# Mutating an antibody Fv against a MoaD/ThiS family protein

The target is a MoaD/ThiS family protein from Alphaproteobacteria.

Target sequence: MLHIRYFASLRDQMGRTEESLETTASTPKALIAELQARDRQAELLGEPFVRIIINDEIAELESPLSPGDTVAFCPPFSGG

Starting Fv, numbered sequentially along each chain: VH: EVQLQQSGAELVRPGALVKLSCKASGFTDTDYEIHWVKQRPEQGLELIGWIEFGDAYGIYDPKFQDKASITADTSSNTAYLQLSSLTSEDTAVYYCARGLGFSPFYWGQGTTLTVSS VL: DIKMTQSPSSMSASLGESVTITCKASRDSLYGLSWYQQKPWKSPKTLIYYVKKLADGVPSRFSGSGSGQDYSLTISSLESDDTATYYCLQVYGSVWTFGSGTKLELK

The two are predicted to dock like this:
Amino acid sequence: MLHIRYFASLRDQMGRTEESLETTASTPKALIAELQARDRQAELLGEPFVRIIINDEIAELESPLSPGDTVAFCPPFSGG
Amino acid sequence: EVQLQQSGAELVRPGALVKLSCKASGFTDTDYEIHWVKQRPEQGLELIGWIEFGDAYGIYDPKFQDKASITADTSSNTAYLQLSSLTSEDTAVYYCARGLGFSPFYWGQGTTLTVSS
Amino acid sequence: DIKMTQSPSSMSASLGESVTITCKASRDSLYGLSWYQQKPWKSPKTLIYYVKKLADGVPSRFSGSGSGQDYSLTISSLESDDTATYYCLQVYGSVWTFGSGTKLELK
């Protein structure tokens, strides 16, 4: 079980602020691929400018995920 | 005009706790981020983390997760950086910054923190 | 893990000359590269963002260029007020990678 949060404009684009997902994904890269396979609105999550956060810490596409983690996606800085 | 006004210099003892502030003015948007950056003379510039005013959600570089706490008061447009268990390694100048596009753009004047016994 | 190589670490130059500072990132696909000027005891001042876009109030004698992994800042018609340390920054997703700085002194 992973907990997923969407920040700023991504909330509107995904149509939700958060979700929980039963998954075997062990990295954000694998998680994004799984989300994209289920939902066309998730295509934006694969863009290199999307920021990835794991449990309130800065993370990357290859960062390890563990069951119970919260993964957040954030667009680039506002005003830009 | 856009301004980031930081709190004054601090001289503190090891083991203490300090809370630094950054007041933003001249912004018309309500959804923005304030970043905190540490600079030591020989170590260069390091991102500590940031906070989104819209979500009031602090995010941290792993190096600072157990050192820093980032909060905000949206009613006063003020972000805070709290540093705990201070050591000489925390002696630095701390900047706040707001991004534009993909990079920090507006910078505060900096707050000098000296941790001395 | 992203590394940034900024060079040179220091330089001296004469008024009116042109200098170039380089940053090489270990990861291409850059869109968040920017340049900052910092004078002693002062905060960083944004010079250039989006690789080559000048910040408001920055003279046109400052210019940025580059793509992929290689980026440069050029300062033409040097003035004494240009004495400062210059930093590059790459932002890739959540990761910030600052250059180590270039200290420029005018003779």

All structures and binding outcomes here come from computation rather than experiment.

## Step 1: heavy G99P

Heavy G99, in CDR-H3, grazes target F77 and S78. Due to G99P, the predicted interaction is reinforced, and the variant becomes the current lead. The proline packs against F77, although heavy G101 loses its backbone hydrogen bond to that residue. The ring probably supplies nonpolar surface and may stiffen the loop.

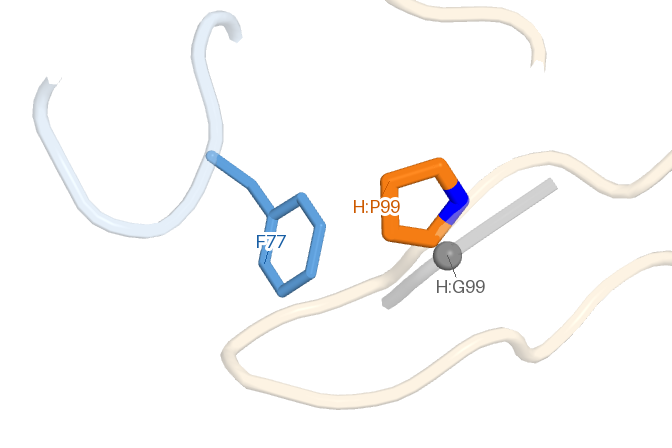
Heavy G99P beside target F77, with the old side chain gray, the new one orange and target residues blue. The close-ups each come from a single predicted structure, whose polar contacts are dashed; the text goes by what most predictions agree on, which may be fewer bonds.

## Step 2: heavy E52M

Heavy E52, in CDR-H2, only brushes target A8 and R11. Next to the current lead, the E52M variant is predicted to bind better, and it is kept. Methionine rests against target F7 and C74, while heavy Y57 leaves target R5. A flexible, nonpolar side chain likely suits this hydrophobic patch better than a carboxylate.

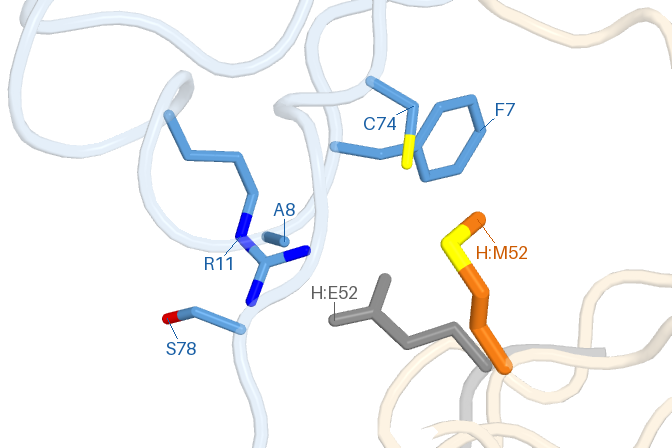
Heavy E52M with target F7, A8, R11, C74 and S78.

## Step 3: light A55E

Light A55, in CDR-L2, has no stable contact with the target. A55E yields a looser predicted binder and is dropped. Glutamate makes no lasting contact either. Elsewhere, heavy E33 gains a hydrogen bond to target S78 and light Y92 meets target F49, so the contacts do not explain the decline.

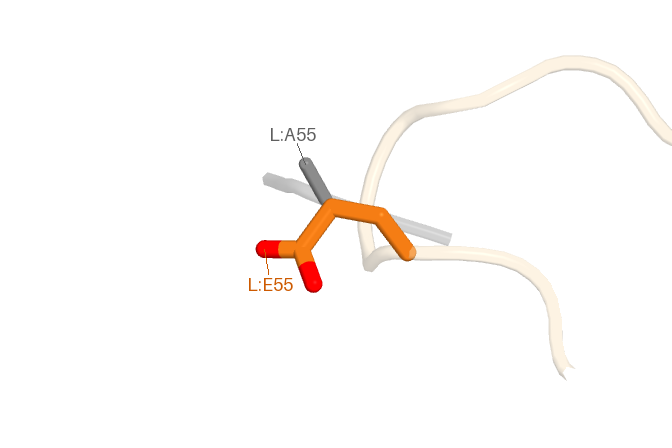
Light A55E, with no target residue near enough to draw.

## Step 4: heavy G101D

Heavy G101, in CDR-H3, lightly touches target F77 and G79. With G101D, the modelled interaction is essentially undisturbed, and the lead stands. Aspartate only skims target S78 and G79, apparently finding no partner for its charge. Heavy M52 loses target F7, and light S94 loses its hydrogen bond to the target I52 backbone.

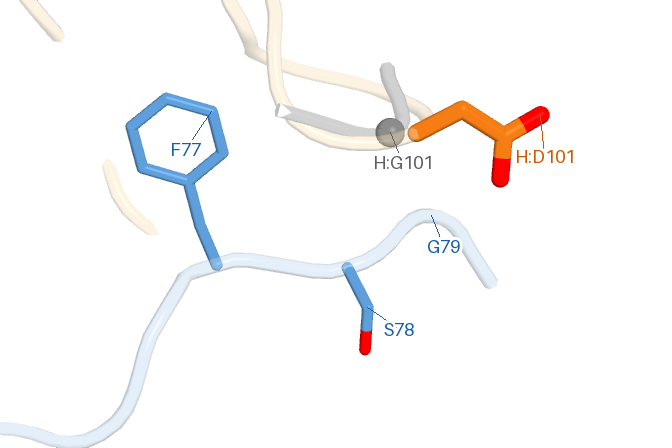
Heavy G101D with target F77, S78 and G79.

## Step 5: heavy F102L

Heavy F102, in CDR-H3, lies against target P76 and F77. Next to the current lead, the F102L variant is expected to bind about equally well and is not adopted. Leucine packs on target F49 instead, and light L30 leaves target P48. The aromatic ring appears dispensable.

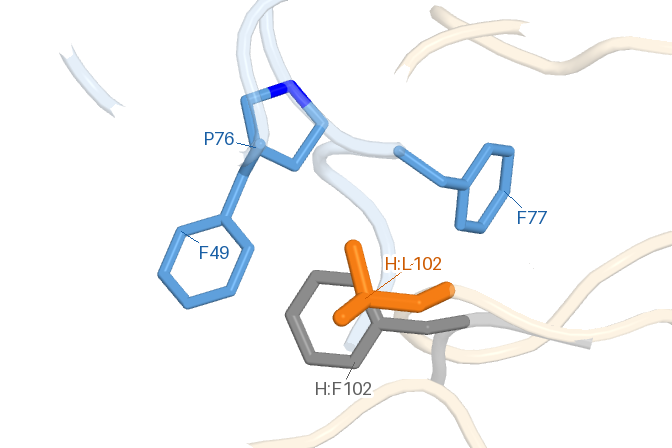
Heavy F102L with target F49, P76 and F77.

## Step 6: heavy I59Y and F102E

Heavy I59, in CDR-H2, contacts target I53, while heavy F102 contacts target P76 and F77. Together, I59Y and F102E yield a far looser predicted binder and are discarded. The complex cannot be modelled reliably, so the new contacts are unknown. Tyrosine may crowd I53, or glutamate may be costly beside nonpolar rings, but this step cannot separate the two.

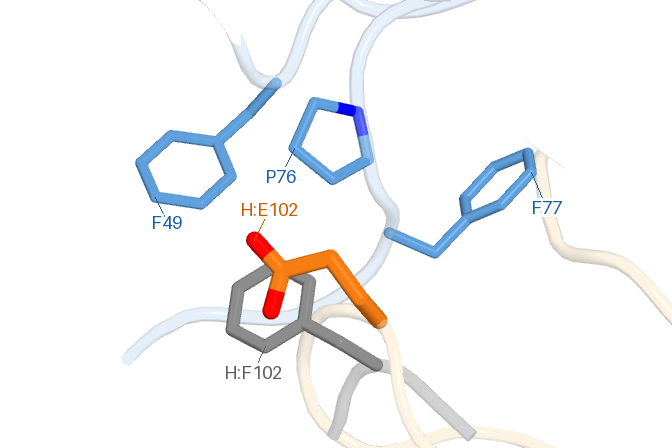
Heavy F102E with target F49, P76 and F77.

## Step 7: heavy E33N

Heavy E33, in CDR-H1, forms a salt bridge with target R51. Due to E33N, the predicted interaction is severely undermined, and the lead is unchanged. No trustworthy binding orientation emerges. Asparagine is shorter and neutral, which suggests that the charge pair with R51 anchors the interface.

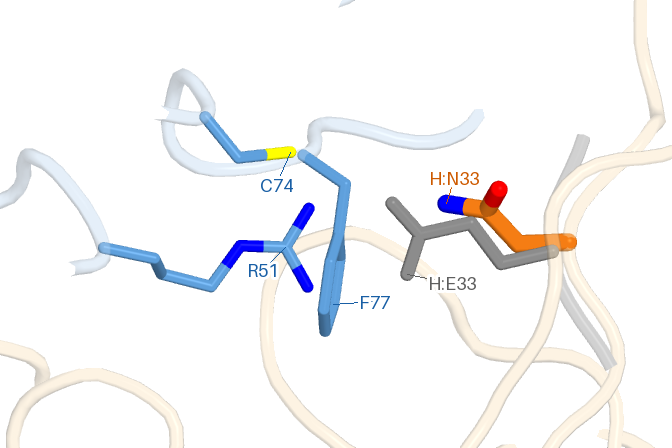
Heavy E33N laid onto the earlier design's pose, with target R51, C74 and F77.

## Step 8: heavy F102A

Heavy F102 still sits against target P76 and F77. Compared with the current lead, the F102A variant binds about as well in the model and is set aside. Alanine scarcely reaches either residue, while heavy D31 picks up target A8 and heavy Y57 regains target R5. The large side chain seems to contribute little, unless those gains mask its loss.

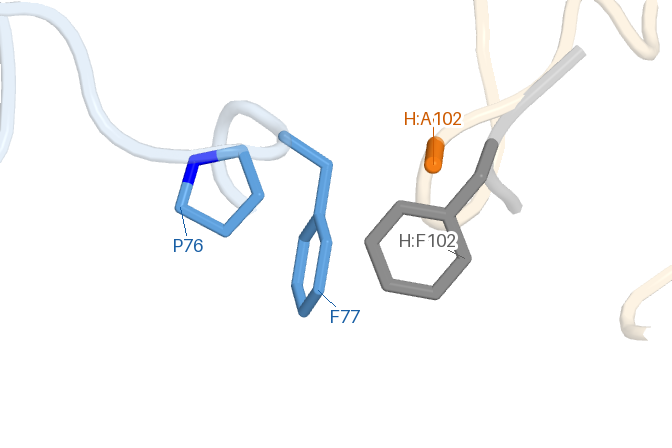
Heavy F102A with target P76 and F77.

## Step 9: heavy G101Q

Heavy G101 makes only glancing contact with target F77 and G79. G101Q yields a predicted binder roughly equivalent to the current lead, which stays. Glutamine skims target F77 through G80. As with aspartate, there seems to be room for a polar side chain but little for it to grip.

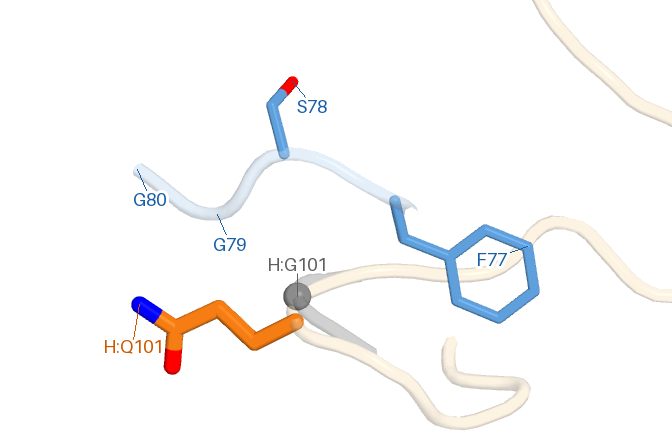
Heavy G101Q with target F77, S78, G79 and G80.

## Step 10: heavy G54L

Heavy G54, in CDR-H2, makes no persistent target contact. Due to G54L, the computed interaction is reinforced, and this variant takes the lead. Leucine also stays clear of the target, but heavy Y57 now packs against target R5. The effect may be indirect, through the shape of the loop.

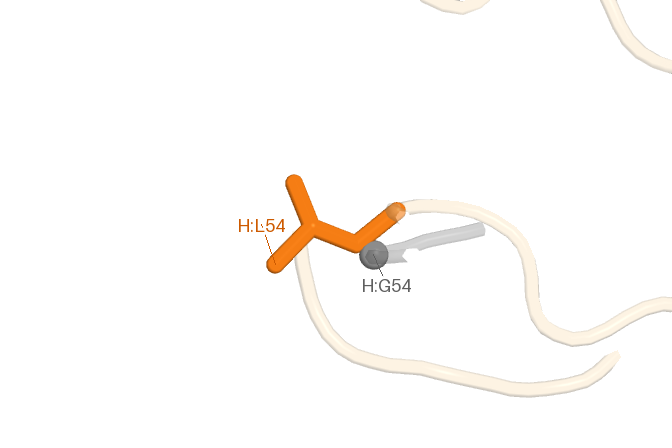
Heavy G54L, with no target residue within drawing range.

## Step 11: heavy G101S and light V95R

In the current lead, heavy G101 again shares a backbone hydrogen bond with target F77, and light V95, in CDR-L3, rests against target E60. The variant with G101S and V95R is predicted to bind better, and both are carried forward.

Serine has no stable contact, while arginine forms a salt bridge with E60. Light R27 loses its own bridge to E60, and heavy F102 loses contact with target F49. A positive charge plausibly suits E60 better than valine does, but neither mutation is tested alone.

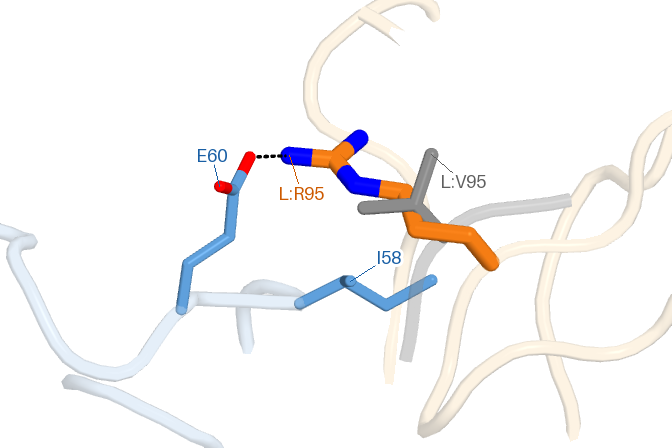
Light V95R with target I58 and E60.

## Step 12: light V91T

Light V91, in CDR-L3, packs against target F77. V91T yields a binder predicted to be on a par with the current lead and is not retained. Threonine, similar in shape but more polar, loses the contact, which is therefore probably a minor one.

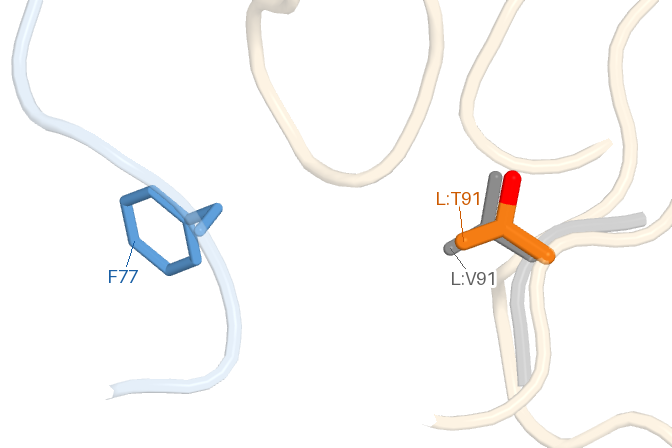
Light V91T with target F77.

## Step 13: heavy I59L and L100F

Heavy I59 contacts target I53, and heavy L100, in CDR-H3, grazes target G79 and G80. Due to I59L and L100F together, the modelled interaction is badly undermined, and both are dropped.

Leucine reaches target F7, I53 and D56, phenylalanine lies against G79 and G80, and light Y31 gains a hydrogen bond to the target F49 backbone. However, heavy D31 loses a salt bridge to target R11, heavy W50 leaves target R51, and heavy Y60 stops packing on target D56. The new side chains may displace more valuable contacts, though either could be responsible.

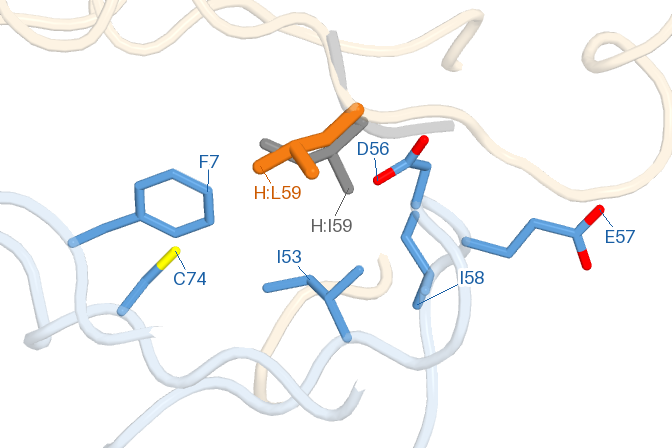
Heavy I59L with target F7, I53, D56, E57, I58 and C74.

## Step 14: heavy D55E

Heavy D55, in CDR-H2, forms salt bridges with target R5 and R11 and packs on target F7. Next to the current lead, the D55E variant is expected to bind worse and is not kept. Glutamate retains F7 and R11 but loses R5, and heavy D31 loses target A8 and R11. Heavy E33 gains target F77, and light R27 regains target E60. The extra methylene probably misplaces the charge for pairing with both arginines.

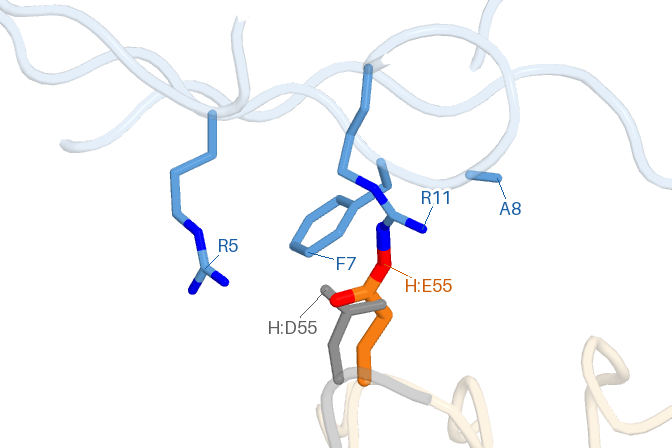
Heavy D55E with target R5, F7, A8 and R11.

## Step 15: heavy F102I and light W96Y

Heavy F102 contacts target P76 and F77, and light W96, in CDR-L3, also contacts F77. Applied together, F102I and W96Y yield a tighter predicted binder, which becomes the lead.

Isoleucine packs against target F49, R51 and P76, while tyrosine lies against R51 and hydrogen bonds to it. Heavy Q65 replaces heavy Y57 in bonding to target D56. Heavy S101 and light S94 gain hydrogen bonds to the backbone of target F77 and I52, respectively, while light L30 and S94 lose some packing. Closer enclosure of R51 may explain the gain, which belongs to the pair.

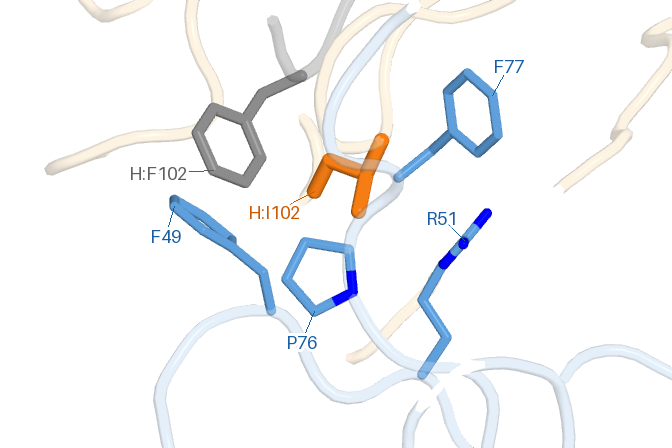
Heavy F102I with target F49, R51, P76 and F77.

## The final design

The best design overall carries heavy E52M, G54L, G99P, G101S and F102I, with light V95R and W96Y. It is predicted to bind far better than the starting Fv, and its interface is modelled with confidence.

Final sequence: VH: EVQLQQSGAELVRPGALVKLSCKASGFTDTDYEIHWVKQRPEQGLELIGWIMFLDAYGIYDPKFQDKASITADTSSNTAYLQLSSLTSEDTAVYYCARPLSISPFYWGQGTTLTVSS VL: DIKMTQSPSSMSASLGESVTITCKASRDSLYGLSWYQQKPWKSPKTLIYYVKKLADGVPSRFSGSGSGQDYSLTISSLESDDTATYYCLQVYGSRYTFGSGTKLELK

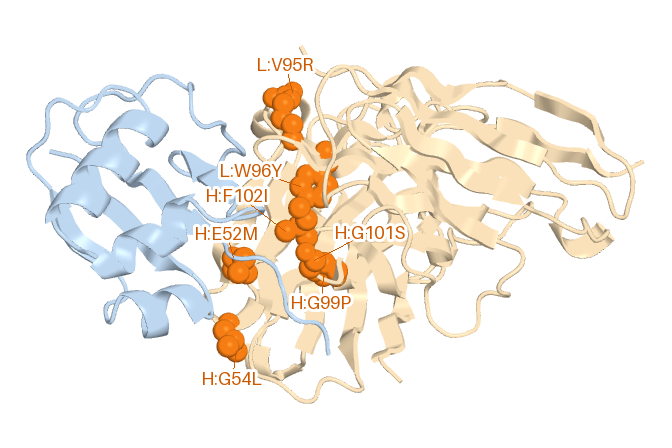
The final complex, with the target pale blue, the binder pale orange and side chains that differ from the start as orange spheres.

## What this target wants from a binder

The predictions favor an acidic partner for target R51, supplied by heavy E33 and surrounded by the packing of heavy W50, heavy I102 and light Y96. Target R5 and R11 favor the short aspartate at heavy 55. Nonpolar side chains suit the hydrophobic patches: methionine at heavy 52 for target F7 and C74, proline at heavy 99 for target F77, and isoleucine at heavy 59 for target I53. Heavy Y60 and S101 and light S94 add hydrogen bonds to the target backbone.

Heavy 101 tolerates several polar residues, and heavy 102 accepts nonpolar ones of varied size. Heavy L54 is favored without touching the target. The case for light R95 is less certain, since it arrives with another mutation and its bridge to target E60 does not persist in the final model.

The predictions argue against asparagine at heavy 33 and glutamate at heavy 55 or light 55. They also disfavor the heavy pairs I59Y with F102E and I59L with L100F. Both alter position 59, which makes keeping its isoleucine prudent, although no step isolates its role.